The binder, an antibody Fv, covers a patch of loops and strand residues on a bacterial Mth938-like domain-containing protein. The patch mixes aromatic and aliphatic side chains with polar ones and takes in the end of the target chain.

Target: MKIENYSFGRITIDGKTYISDVIIYPGKVDASWWRKEGHNLQVVDLTDVIKAKPDMLIIGTGSPGLMKVPKETKSHLESQGIEVQVAITAKAVEMFNKIQSEIHQSGKDKRVIAAFHLTC

Starting design: VH: QVQLVQSGAEVKKPGASVKVSCKASGYNILYYYMNWVRQAPRQGLEWMGMIVPASDYTRYAQKFKDRVTMTRDTSTSTVYMELSSLRSEDTAVYYCARQDPKSYRGYLIDYWGQGTLVTVSS VL: DIVMTQTPLSLSVTPGQPASISCRSSESLLNNYGKNFLYWYLHKPGQPPQLLIYLASNRASGVPDRFSGSGSGTDFTLKISRVEAEDVGVYYCMQHLELSATFGGGTKVEIK

Structure prediction before any mutation:
């Protein structure tokens, strides 16, 4: 999976453009990601992510970074063995592509999921 | 208060083009999407396409993709829809409609312009 | 494209009586989070369309509680518990699960 472009409200992944918040799984994109409280990321918003048991979750907090990732949510993910990286979405996109490139070159079997808020 | 004010009615001949403007006030157009919807006489509502003003990304309904262009001018908070190669079937009222892109807001298309009548006749 | 089919094409209702409008989609509008991307609009002559219901069952701001939406997946219903003269117009369902929204054909509601 490679992110080709991101700007406010728009992300292009493997040649397909999405204009909604997304979760990027190995081999698929959830383009209907819904959060119970829009700027307060809760464990309930990430149930399918947790079930997928990734090694890492990269969280994009929106264009200006207004979505909060509470310490409780981060601690819960970490307790499940998931490494959590949080940044504003433009930076999170860069991190995702860098990490995916490193995994591809190293041949490591590391599963990375990304959850991106695309707007404010 | 949010307002979408569209340009006035137009009369065009077949084969011409029309460019309808939609001026937004009361909010920042860079944080929302804009849709265009039309209604021909005795017909239902028909989605034509949308623009993301912040990125200039557009998506058009397949029916219109070869004839429609949507643009924006962020300095004047204005979105435009241009329809070319007009036919009598394009006689319709054209609406701009704002979309909230936030999922927890339901991706609402909540505020509509007043509509612009475009008449295509010889 | 997701096809939206409304029934009936028109309703003639005695003031104060209930009305019910059905909308069916060619594909499920339910996402992985239990939200149905189905919307109801009222289009009165001389006015732009007005949002009534979003996400199948939520009333938009300022919409009277005599309007209610229900349903899930492919089958949806708009109900008006007591039709008033101001409720006349054409009702549309719309899906927005996909980037390309589509409208139903409309249901005209009249007072008899």
């Amino acid at each position: 999976m490679k992110i080709e472009n991101y700007s406010f409200g728009r992300i292009t992944i493997d040649g397909k453009t999405y204009i909604s918040d997304v979760i990027i799984y190995p081999g698929k994109v959830d383009a209907s990601w819904w959060r119970k409280e829009g700027h307060n990321l809760q464990v309930v918003d990430l149930t399918d992510v947790i079930k997928a048991k990734p090694d890492m979750l990269i969280i994009g907090t929106g264009s200006p970074g207004l979505m909060k990732v509470p310490k409780e949510t981060k601690s819960h993910l970490e307790s499940q063995g998931i490494e959590v990286q949080v940044a504003i979405t433009a930076k999170a996109v860069e991190m995702f592509n860098k990490i995916q490139s490193e995994i591809h070159q190293s041949g490591k079997d590391k599963r990375v999921i990304a959850a991106f808020h695309l707007t404010c | 208060q949010v307002q979408l004010v569209q340009s006035g009615a137009e009369v065009k001949k077949p084969g011409a083009s029309v460019k309808v403007s939609c001026k937004a006030s009361g909010y920042n157009i860079l944080y929302y999407y804009m849709n265009w919807v039309r209604q021909a006489p005795r017909q239902g509502l028909e989605w034509m396409g949308m623009i993301v003003p912040a990125s200039d990304y557009t998506r058009y309904a397949q029916k219109f993709k070869d004839r429609v262009t949507m643009t924006r001018d962020t300095s004047t908070s204005t979105v435009y829809m241009e329809l070319s190669s007009l036919r009598s079937e394009d006689t319709a009222v054209y609406y701009c409609a704002r979309q909230d892109p936030k999922s927890y807001r339901g991706y609402l298309i909540d505020y509509w312009g007043q509509g612009t009548l475009v008449t295509v006749s010889s | 494209d997701i096809v939206m089919t409304q029934t009936p094409l028109s309703l003639s209702v005695t003031p104060g009586q209930p009305a019910s409008i059905s909308c069916r989609s060619s594909e499920s509008l339910l996402n992985n989070y239990g939200k149905n991307f189905l919307y109801w609009y009222l289009h009165k002559p001389g006015q732009p369309p007005q949002l009534l219901i979003y996400l199948a069952s939520n009333r938009a701001s300022g919409v009277p509680d005599r309007f209610s939406g229900s349903g899930s997946g492919t089958d949806f219903t708009l109900k008006i518990s007591r039709v008033e003269a101001e409720d006349v117009g054409v009702y549309y369902c719309m899906q927005h699960l996909e980037l390309s929204a589509t409208f139903g054909g409309g249901t005209k509601v009249e007072i008899k």

Every structure and binding outcome here comes from computation, not from measurement. Binder residues are marked VH or VL, unmarked residues belong to the target, and numbering runs sequentially along each chain. Each mutant is compared with the parent sequence, the best design up to that point.

What happens with VH S55Q + VL L55V? The serine, in CDR-H2, grazes S7, F8 and R10, while the leucine, in CDR-L2, rests against W34.

Prediction: The mutant ranks lower and is set aside. It cannot be placed reliably on the target. Glutamine may be too long or valine too short, but the pair does not separate these effects.

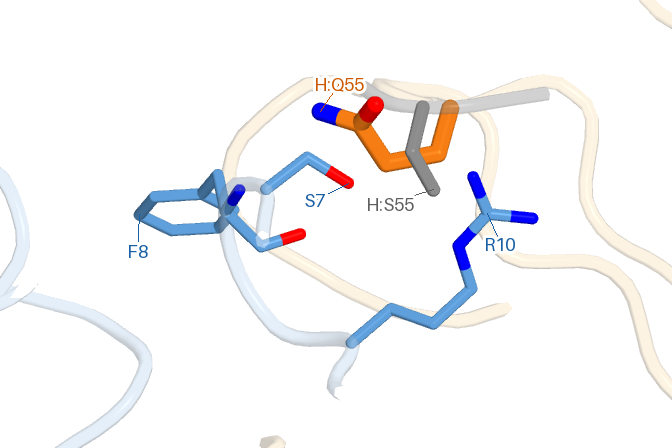
VH S55Q near S7, F8 and R10, with the old side chain gray, the new one orange and target residues blue. Only one of the repeated predictions is pictured each time, with dashes for its possible hydrogen bonds; the text goes by what most predictions agree on, which may be fewer bonds.

How does VH A54V + VH S103H fare? The alanine sits against F8, and the serine, in CDR-H3, brushes D21, W33, W34 and R35.

Prediction: It is expected to be a weaker binder, and the parent sequence stays. Its position on the target is uncertain. Both edits add bulk, so crowding at either site is plausible.

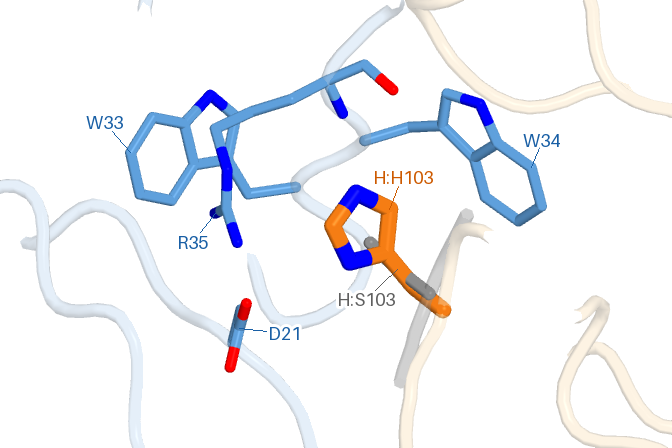
VH S103H beside D21, W33, W34 and R35.

What about VH V52Y + VH R59S, both in CDR-H2? The valine lightly touches F8 and I19, and the arginine only just reaches T17.

Prediction: Predicted affinity decreases, so neither edit is kept. No dependable binding geometry emerges. Tyrosine may not fit the valine's space, though losing the arginine could also matter.

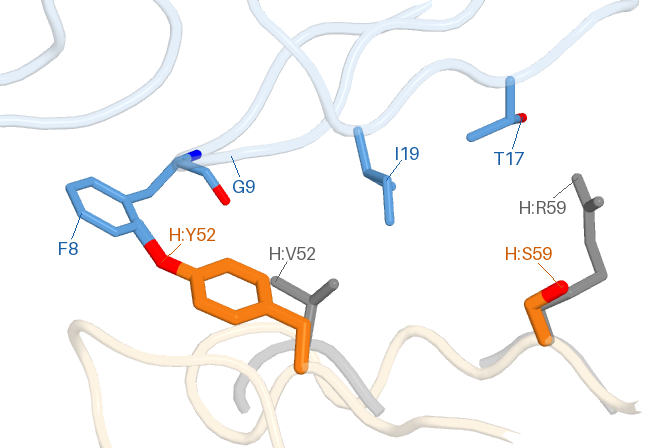
VH V52Y + VH R59S with F8, G9, T17 and I19.

What does VH L30Q + VH Y57L do? The CDR-H1 leucine skims F8, whereas the CDR-H2 tyrosine lies across R10, T17 and I19.

Prediction: This mutant is predicted to bind worse and is dropped. Its contacts cannot be assigned with confidence. The tyrosine's broader contact makes its loss the likelier cause.

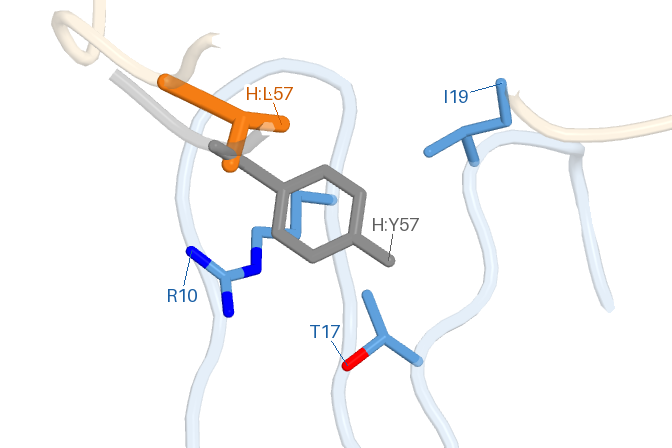
VH Y57L facing R10, T17 and I19.

And VH Y57L alone, replacing only the ring that covers R10, T17 and I19?

Prediction: It also ranks lower than the parent sequence, again without a trustworthy placement. This edit is enough to do harm, probably because leucine cannot span the surface that a flat aromatic ring covers.

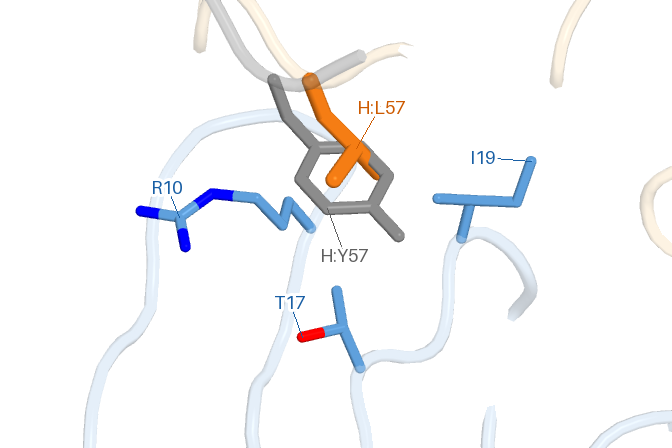
The single edit VH Y57L with R10, T17 and I19.

What follows from the charge reversal VH K102E? This CDR-H3 lysine makes only glancing contact with T119 and C120.

Prediction: Predicted affinity increases, and the edit enters the parent sequence. Glutamate forms hydrogen bonds to T119 and the backbone of C120. Its carboxylate can accept hydrogen bonds, which lysine's charged amine cannot, and this likely suits the donors at the target's tail.

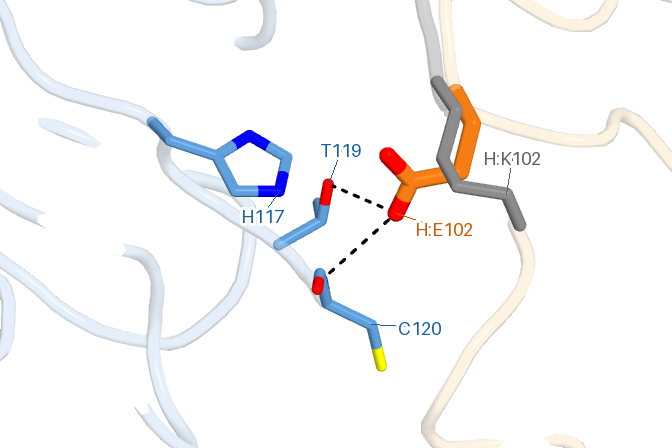
VH K102E near H117, T119 and C120.

How does VL F37L + VL L99D compare? The CDR-L1 phenylalanine leans on W34, and the CDR-L3 leucine on I19.

Prediction: The mutant ranks higher, and both edits are carried forward. The new leucine still meets W34, while the aspartate has no persistent target contact in this model. These contacts do not explain the gain.

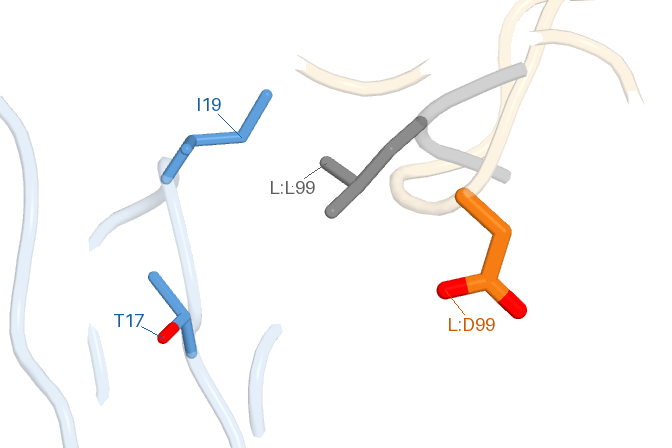
VL L99D beside T17 and I19.

What does VH S55Q do by itself, in a parent sequence where the serine rests against R10?

Prediction: The mutant is expected to be a much weaker binder, so serine stays. No reliable bound arrangement is found. The space beside R10 probably admits a small side chain but not the longer glutamine.

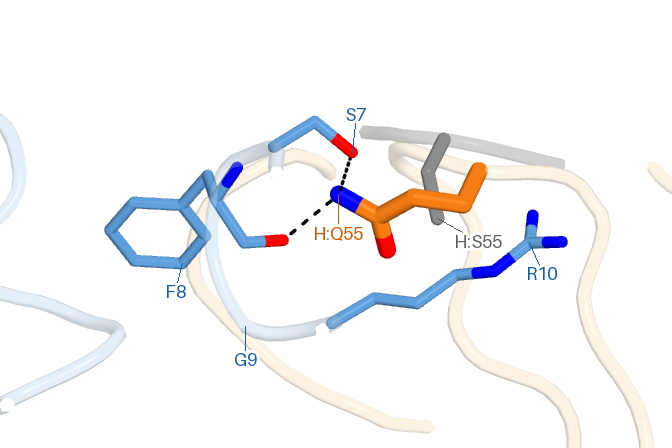
VH S55Q with S7, F8, G9 and R10.

Where does VH Y33F + VH Y107R land? The first tyrosine, in CDR-H1, contacts G9 and I19 and hydrogen-bonds to their backbone; the second, in CDR-H3, grazes S20 and W34.

Prediction: It is predicted to bind better and becomes the parent sequence. Phenylalanine keeps the contact with G9 and I19 without the hydrogen bonds, and arginine settles against W34. Arginine often pairs well with a tryptophan ring, which may help here, but neither edit can be credited alone.

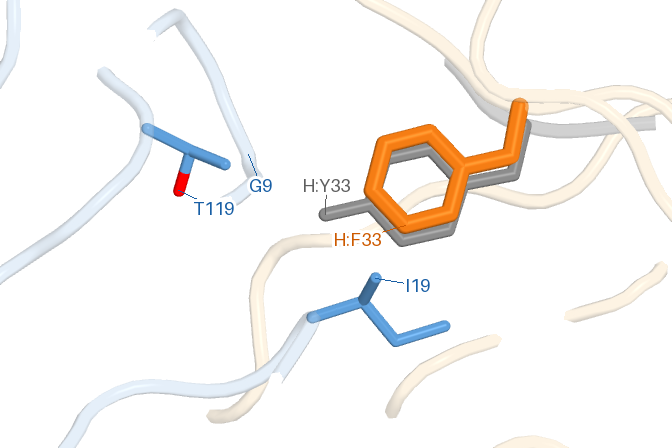
VH Y33F near G9, I19 and T119.

What if VH F33Y + VL D99L restores two earlier residues? The phenylalanine lies on G9 and I19, and the aspartate now touches I19 too.

Prediction: The mutant ranks far lower and is discarded. Tyrosine regains its backbone hydrogen bonds, and it, the leucine and VH V52 all contact I19. However, the ring no longer rests on G9, nor VH E102 on C120. The restored bonds evidently cannot rescue this pair, though either edit could be responsible.

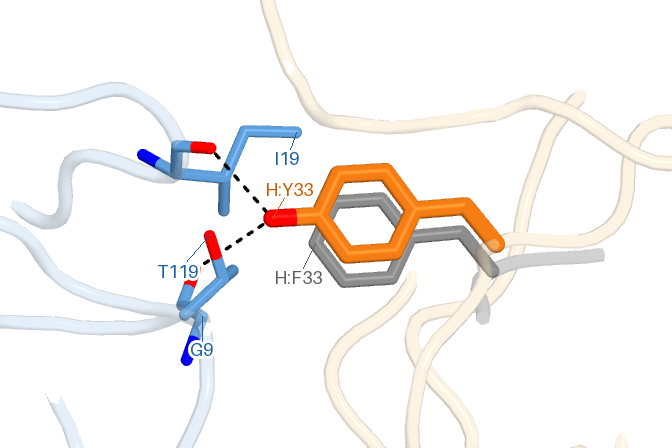
VH F33Y near G9, I19 and T119.

What is the effect of VH L30I + VH Y57D? The leucine is at the fringe of F8, and the tyrosine spans R10, T17 and I19.

Prediction: Predicted affinity decreases, leaving the parent sequence unchanged. Isoleucine still only skims F8, while aspartate forms a salt bridge with R10. VH V52 and VH R59 gain contact with I19, and VH F33 loses G9. The salt bridge probably does not repay the lost aromatic surface.

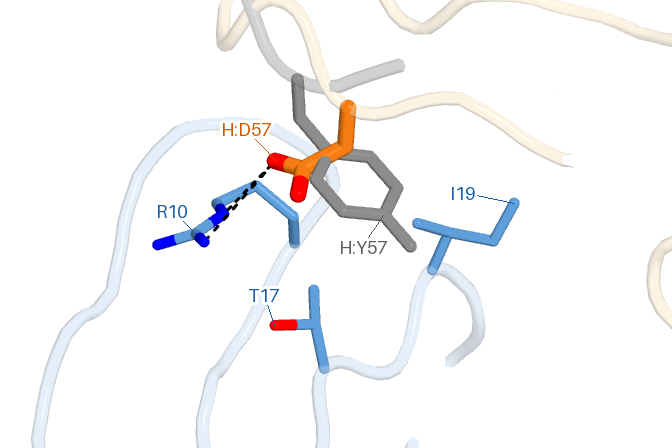
VH Y57D with R10, T17 and I19.

How does VH F33D fare, putting a short acid where the ring meets G9 and I19?

Prediction: It is predicted to bind far worse, so phenylalanine is retained. Aspartate makes no lasting target contact. The backbone of VH S55 gains a hydrogen bond to R10, but VH E102 no longer nestles against C120. Trading a hydrophobic ring for a charge next to I19 is the likely cost.

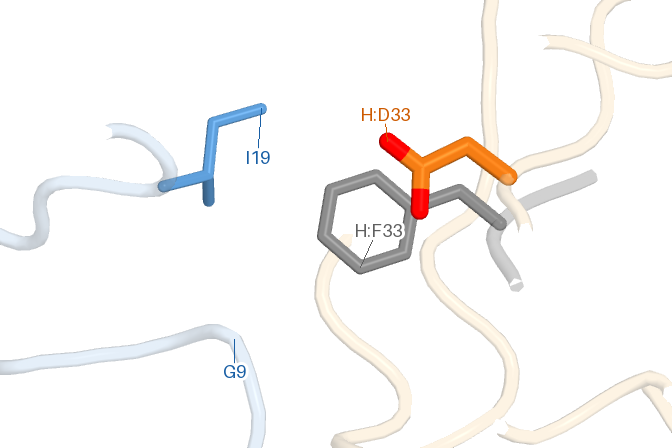
VH F33D beside G9 and I19.

What does VL D99L do alone, exchanging the aspartate at I19 for a hydrophobic side chain?

Prediction: Predicted affinity decreases sharply, and aspartate stays. Leucine still touches I19, yet VH E102 loses its packing against C120, and VH Y104 its contact with H39. The edit may shift how CDR-H3 sits on the target. It could also account for the drop seen when it accompanies VH F33Y.

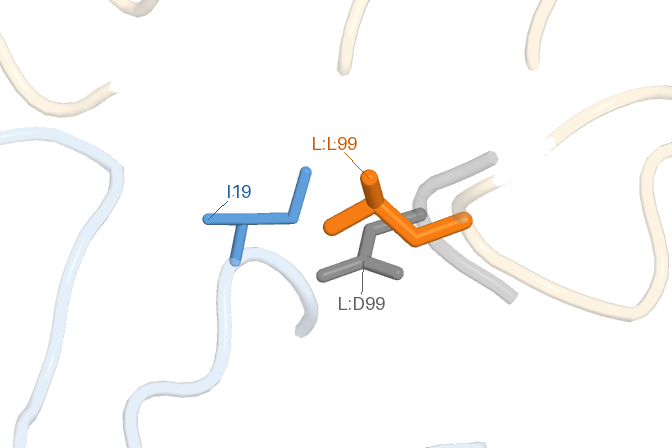
VL D99L next to I19.

What about VH Y57R, replacing the tyrosine over R10, T17 and I19 with a long, positive side chain?

Prediction: This mutant ranks much lower and is not kept. Its bound position is unresolved. Repulsion from R10 may add to the loss of the ring, which leucine and aspartate also appear unable to replace.

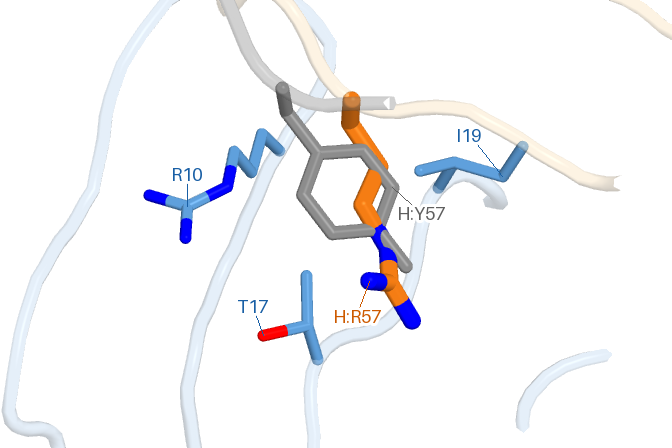
VH Y57R facing R10, T17 and I19.

How does VL D99I compare, with a beta-branched side chain replacing the aspartate that touches I19?

Prediction: It is expected to be a weaker binder, and the parent sequence stands. Isoleucine contacts I19, but VH Y104 again loses H39. Both hydrophobic residues reach I19 and still trail aspartate, suggesting an indirect effect that local contacts do not explain.

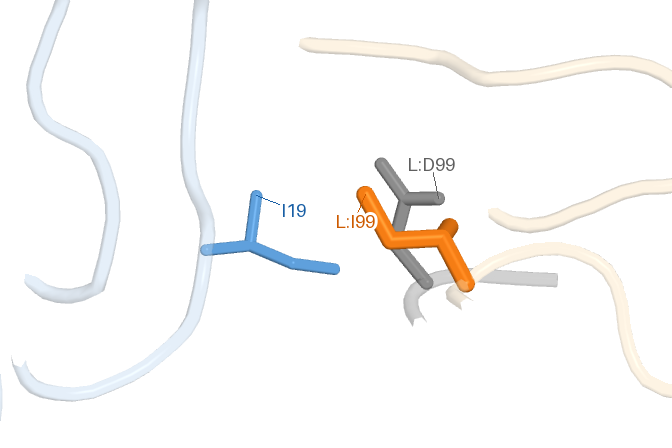
VL D99I next to I19.

The best design overall carries VH Y33F + VH K102E + VH Y107R + VL F37L + VL L99D. It ranks far higher than the starting design, and its interface is modelled with confidence.

Final design: VH: QVQLVQSGAEVKKPGASVKVSCKASGYNILYYFMNWVRQAPRQGLEWMGMIVPASDYTRYAQKFKDRVTMTRDTSTSTVYMELSSLRSEDTAVYYCARQDPESYRGRLIDYWGQGTLVTVSS VL: DIVMTQTPLSLSVTPGQPASISCRSSESLLNNYGKNLLYWYLHKPGQPPQLLIYLASNRASGVPDRFSGSGSGTDFTLKISRVEAEDVGVYYCMQHLEDSATFGGGTKVEIK

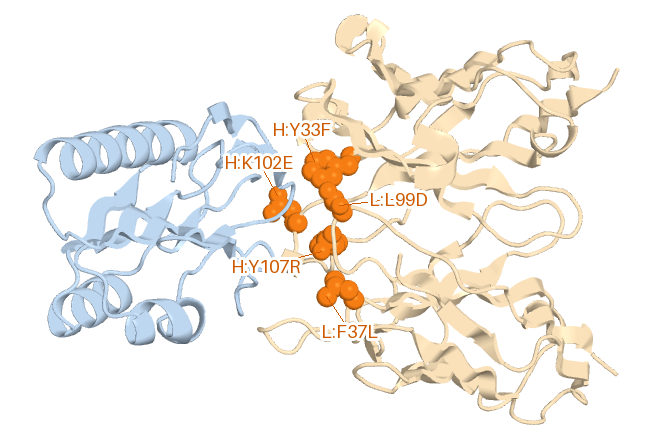
The whole final complex, with the target pale blue, the binder pale orange and side chains that differ from the start as orange spheres.

Against this target, the predictions favor aromatic cover around I19: VH F33 over G9 and I19, and VH Y57 across R10, T17 and I19, with VH M50 alongside. VH Y31 and VH A54 meet F8, and a small serine suits VH position 55. At the target's tail, they favor a hydrogen-bond acceptor, VH E102, reaching T119 and the C120 backbone.

W34 is the other hub, surrounded by VH S103, VH R107, VL Y33, VL K35, VL L37 and VL L55, although no mutant isolates their individual contributions. Nearby, VH Y104 lies against G38 and H39.

The predictions argue against losing the ring at VH position 33 or 57, lengthening VH S55 to glutamine, and replacing VL D99 with leucine or isoleucine, even though its target neighbour, I19, is hydrophobic.